Researcher: The target is the group 1 truncated hemoglobin of Blepharisma stoltei.

Target sequence: MATNFERVGGHNAVVALIDGLYSKILANPITAAAFAGKDVNHVKAMQVEYWSEWLGSGTPYTGRSMADGHRGLNLSKEQFDLVAGFLLATLRELNLDEAYVNAVMAHAGGLESEIINL

Starting minibinder: EEQSRAAATARDIAEAFEATGRFTGSDLRFIVNLLVRRTGVSSRRARRARRRMRRLARRAGRSGDKQRVLREYRQALERLIRIAEEEERQQ

Modeller: All structures and effects on binding here are computed predictions, with nothing measured.

Researcher: What do R5M and F30A do to the binder?

Modeller: Arg5 in its first helix touches target Glu78, while Phe30 in its second covers target Ala84, Gly85, Leu88 and Met105. The mutant ranks far lower, with no reliable placement. Removing the ring probably uncovers a nonpolar patch, though losing the arginine may also matter.

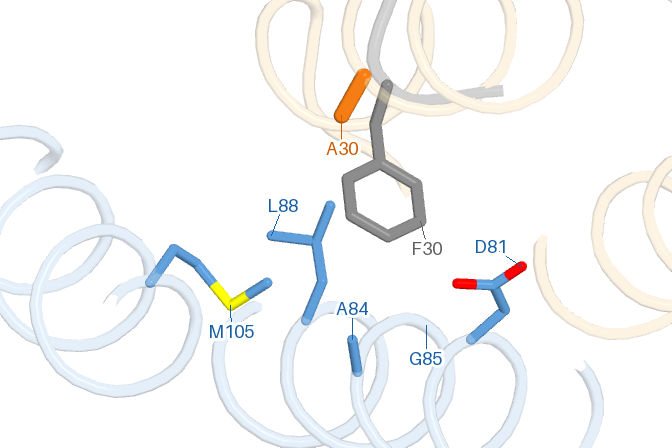
F30A near target Ala84, Gly85, Leu88 and Met105, with the old side chain gray, the new one orange and target residues blue. Throughout, dashed lines are the polar contacts of just the one model drawn; the description keeps to bonds found in a majority of the models.

Researcher: How about F17T with R22Y?

Modeller: Phe17 in the first helix rests against target Leu88 and Ala89, and loop residue Arg22 against target Arg92 and Asn95. The predicted loss is large, and the binding mode becomes uncertain. Small, polar threonine may cover Leu88 poorly, but tyrosine could share the blame.

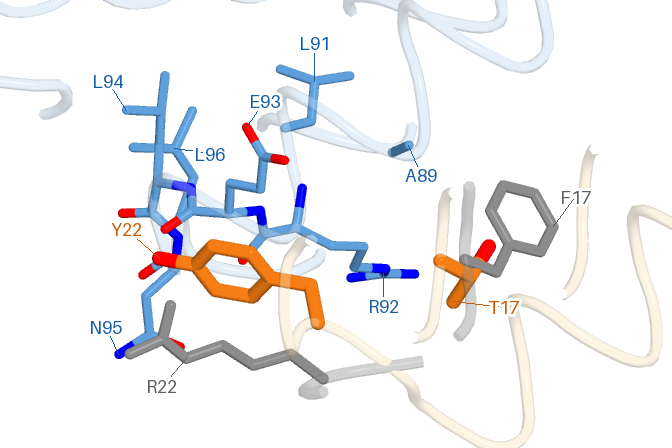
F17T and R22Y near target Ala89, Arg92 and Asn95.

Researcher: And D12M with F17L?

Modeller: Asp12 in the first helix hydrogen-bonds to target Asn28, and Phe17 meets target Leu88 and Ala89. The pair is predicted to be tolerated, without a gain, so the parent sequence stays. Leu17 keeps both contacts, while Met12 trades the hydrogen bond for packing against target Ile30 and Leu82, perhaps an even exchange.

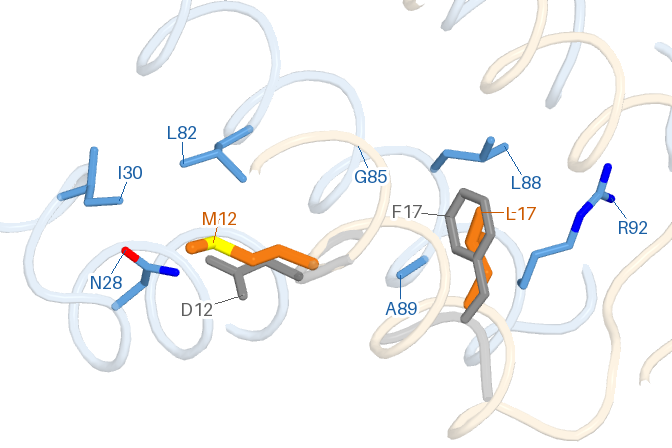
D12M and F17L among target Asn28, Ile30, Leu82, Leu88 and Ala89.

Researcher: What happens with T9Q and F17M?

Modeller: Thr9 in the first helix lies against target Asp81 and Leu82, two turns from Phe17 on target Leu88 and Ala89. This mutant is expected to reduce affinity sharply. No dependable complex emerges, possibly because two flexible side chains fit less snugly.

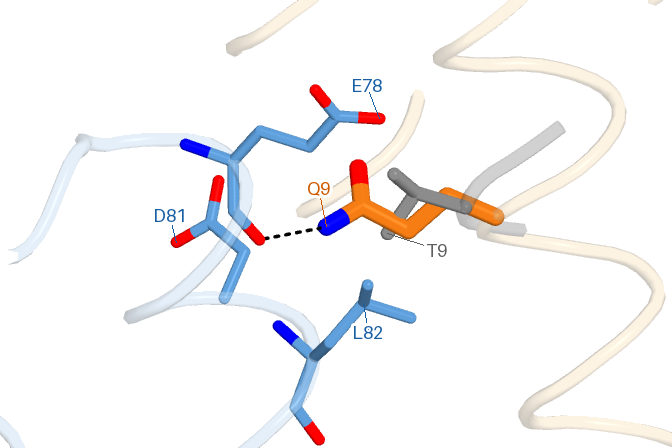
T9Q beside target Glu78, Asp81 and Leu82.

Researcher: What about T24D and D27E?

Modeller: Loop residue Thr24 hydrogen-bonds to target Arg92. Asp27 in the second helix forms a salt bridge with that arginine and touches target Leu88. The changes are predicted to be very damaging and leave the placement unresolved. Acidic groups suit arginine, so geometry may matter more here than added charge.

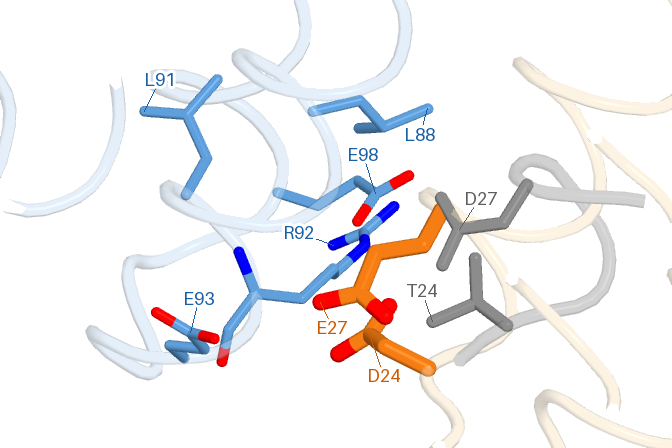
T24D and D27E around target Leu88, Arg92 and Glu98.

Researcher: And T9V with F17L?

Modeller: Thr9 contacts target Asp81 and Leu82, and Phe17 target Leu88 and Ala89. This mutant ranks higher and becomes the parent sequence. Both positions keep their partners and Val9 adds target Glu78, although binder Ser26 loses its hydrogen bond to target Arg92. Valine has threonine's shape with a methyl for the hydroxyl, which plausibly suits Leu82, but neither change appears alone.

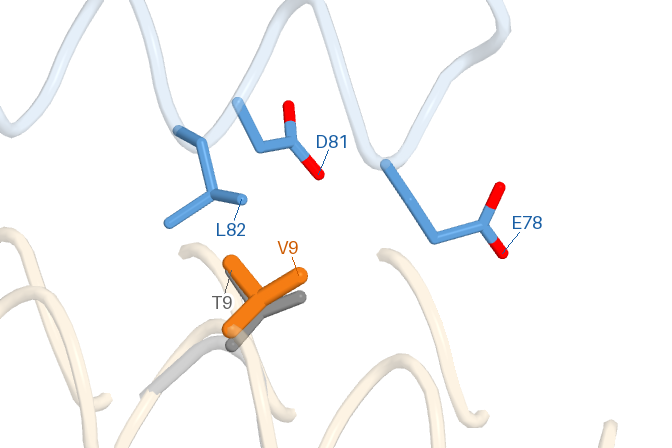
T9V beside target Glu78, Asp81 and Leu82.

Researcher: How do D12T and D27Y fare?

Modeller: Asp12 hydrogen-bonds to target Asn28, and Asp27 pairs with target Arg92. A large predicted loss follows, with no clear binding mode. Tyrosine cannot make the salt bridge, and threonine may miss Asn28.

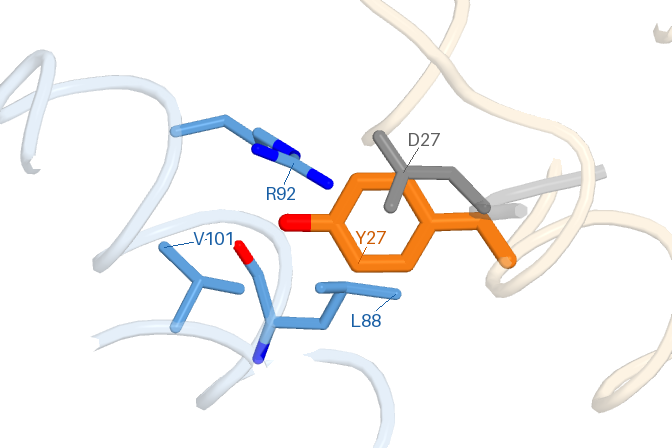
D27Y near target Leu88, Arg92 and Val101.

Researcher: What of A16N and L17E?

Modeller: In the first helix, Ala16 touches target Phe86, and Leu17 target Leu88 and Ala89. The mutant ranks far below the parent sequence and cannot be placed reliably. Burying an amide and a charge against this nonpolar surface is probably costly.

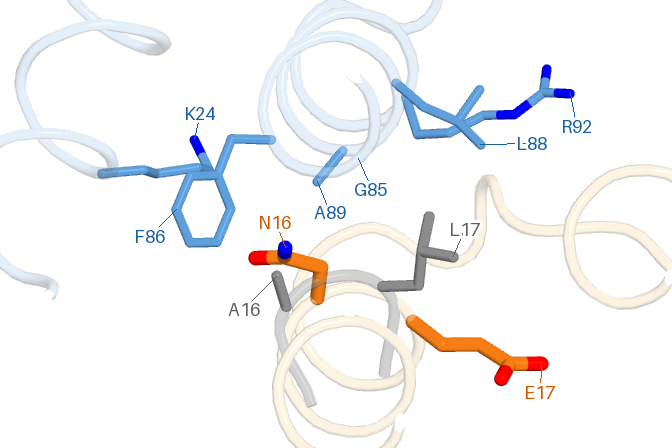
A16N and L17E facing target Phe86, Leu88 and Ala89.

Researcher: And R5A with R37P?

Modeller: Arg5 meets target Glu78, while Arg37 in the second helix forms a salt bridge with target Asp81. Predicted affinity falls steeply, and no convincing arrangement remains. Two positive charges leave an acidic patch, and proline may also distort the helix.

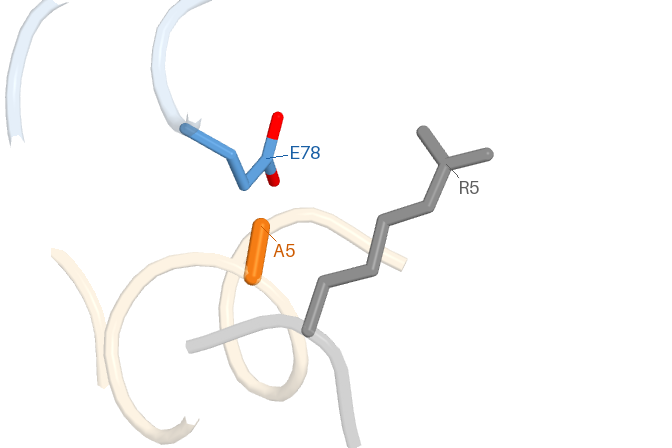
R5A beside target Glu78.

Researcher: What do I13F and R38E do?

Modeller: Ile13 in the first helix sits on target Leu82 and Gly85. Arg38 in the second forms salt bridges with target Asp81 and Glu112, close to the like-charged target Lys77. The pair is predicted to be severely damaging. The binder relocates, with Phe13 against target Asn4, Trp54, Leu55, Tyr100 and Ala103, and Glu38 lacking a lasting partner. The ring may crowd the original site, while glutamate is probably repelled by its acids.

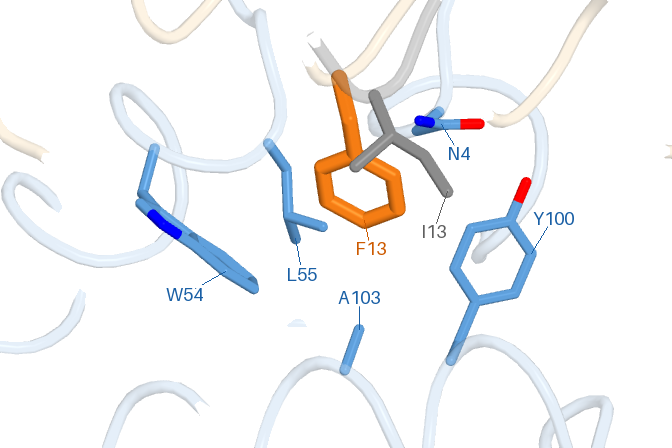
I13F in the new pose, with target Asn4, Trp54, Leu55, Tyr100 and Ala103.

Researcher: How about L17F with R38Y?

Modeller: Leu17 touches target Leu88 and Ala89, and Arg38 bridges target Asp81 and Glu112. This mutant ranks lower. Phe17 now meets target Leu88 and Arg92, while Tyr38 hydrogen-bonds to target Asp81 and touches Lys77 and Glu78 beside it. The binder shifts, taking its Ile13 off target Leu82 and bringing its Arg37 near target Lys77. That shift and the missing salt bridges could explain the loss.

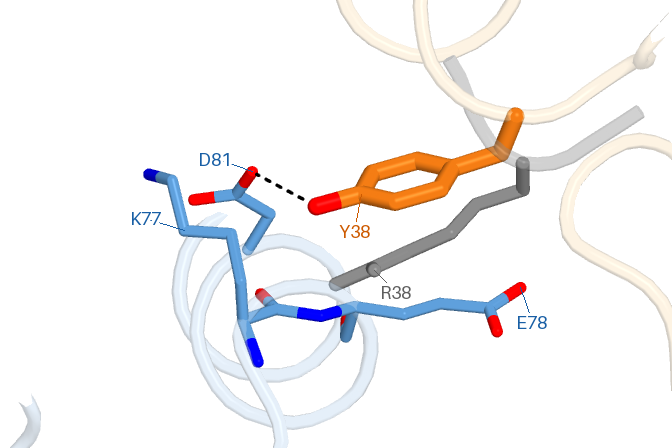
R38Y near target Lys77, Glu78 and Asp81.

Researcher: And F30V with R38L?

Modeller: Phe30 covers the patch around target Leu88 and Met105, and Arg38 pairs with target Asp81 and Glu112. The predicted loss is large, with no trustworthy placement. Valine is probably too short for the patch, and leucine offers the acids no charge.

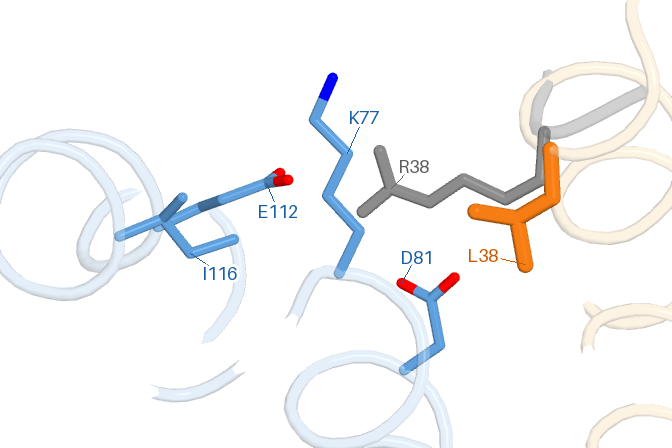
R38L among target Lys77, Asp81, Glu112 and Ile116.

Researcher: What happens with R22S and G64P?

Modeller: Arg22 touches target Arg92 and Asn95 and hydrogen-bonds to the backbone of target Glu93. Gly64, in another binder loop, has no stable target contact. The pair is predicted to be advantageous and enters the parent sequence. Ser22 touches only target Arg92, to which binder Ser26 regains its hydrogen bond. That bond may help, or proline may stiffen its loop.

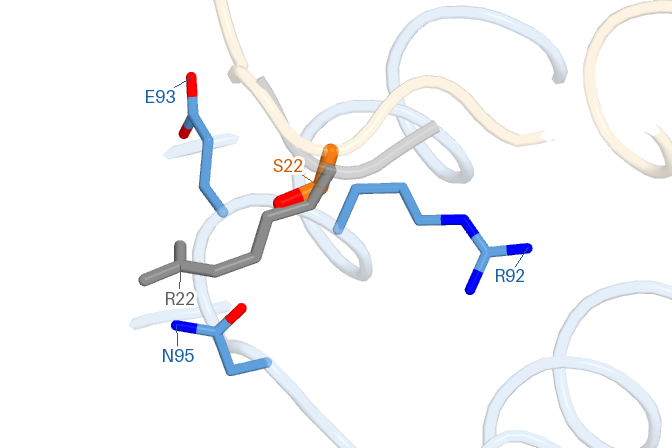
R22S beside target Arg92, Glu93 and Asn95.

Researcher: And S22R with Q90R?

Modeller: Ser22 rests on target Arg92, while Gln90 in the binder's fourth helix has no regular target partner. The result is a predicted loss. Arg22 recovers target Asn95 and the Glu93 backbone bond, and Arg90 makes no lasting contact, so the contacts do not explain it.

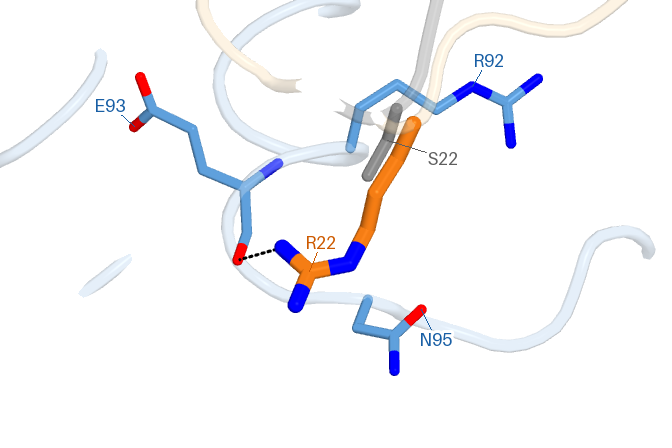
S22R beside target Arg92, Glu93 and Asn95.

Researcher: What about E2R and T20A?

Modeller: In the first helix, Glu2 lies near the like-charged target Glu78, and Thr20 touches target Ala89, Arg92 and Glu93. The ranking is about level, so the parent sequence stays. Arg2 only grazes Glu78, and Ala20 keeps just Glu93. Less repulsion may offset less packing, or neither may matter much.

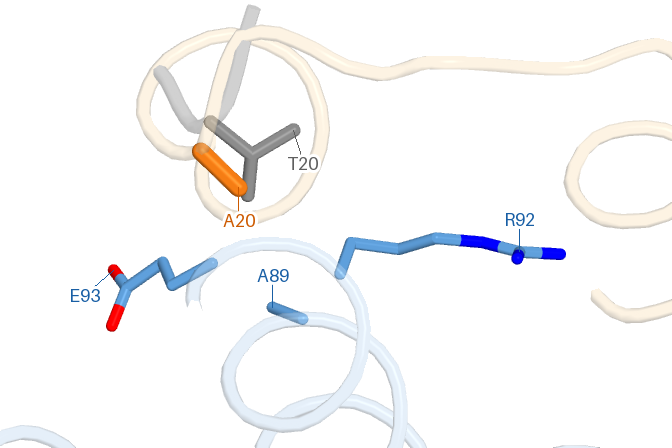
T20A near target Ala89, Arg92 and Glu93.

Researcher: And E1S with S22R?

Modeller: Glu1, at the binder's tip, has no consistent target contact, and Ser22 touches target Arg92. This mutant is expected to enhance affinity and becomes the parent sequence. Arg22 hydrogen-bonds to the backbones of target Arg92 and Glu93 and reaches target Asn95, while Ser1 gains no partner. Those bonds may help, but S22R also appears in a lower-ranking mutant, so it cannot take the credit alone.

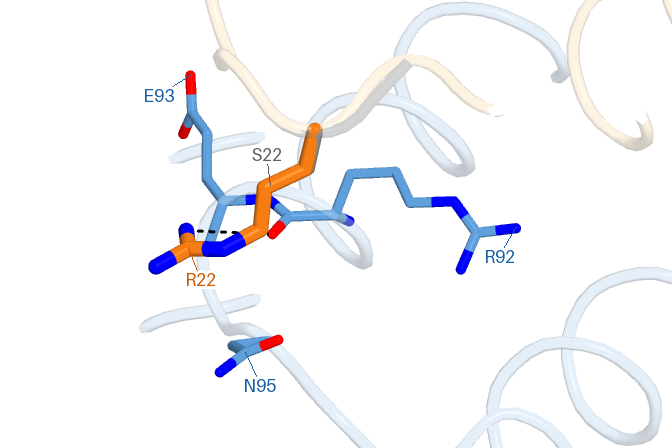
S22R with target Arg92, Glu93 and Asn95.

Researcher: Which design is best overall?

Modeller: That one, which carries E1S, T9V, F17L and G64P and ranks far above the start, with a confidently predicted interface: SEQSRAAAVARDIAEALEATGRFTGSDLRFIVNLLVRRTGVSSRRARRARRRMRRLARRAGRSPDKQRVLREYRQALERLIRIAEEEERQQ

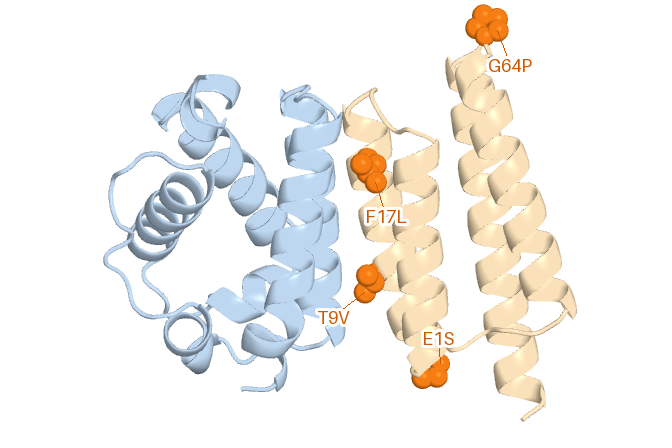
The final complex, with the target pale blue, the binder pale orange and side chains that differ from the start as orange spheres.

Researcher: What does this target want from a binder?

Modeller: The predictions favor a nonpolar center, with binder Val9, Ile13, Ala16, Leu17 and aromatic Phe30 covering target Leu82, Gly85, Phe86, Leu88, Ala89 and Met105. On one flank, binder arginines 5, 37 and 38 pair with the acidic patch of target Glu78, Asp81 and Glu112. On the other, binder Asp27, Ser26 and Arg22 engage target Arg92, though serine also serves at 22.

Because the changes come in pairs, individual preferences remain inferences. The predictions argue against polar groups at binder positions 16 and 17, more bulk at 9 or 13, a small residue at 30, replacing the aspartate at 27, proline in the second helix, and removing the positive charges that face the target's acids.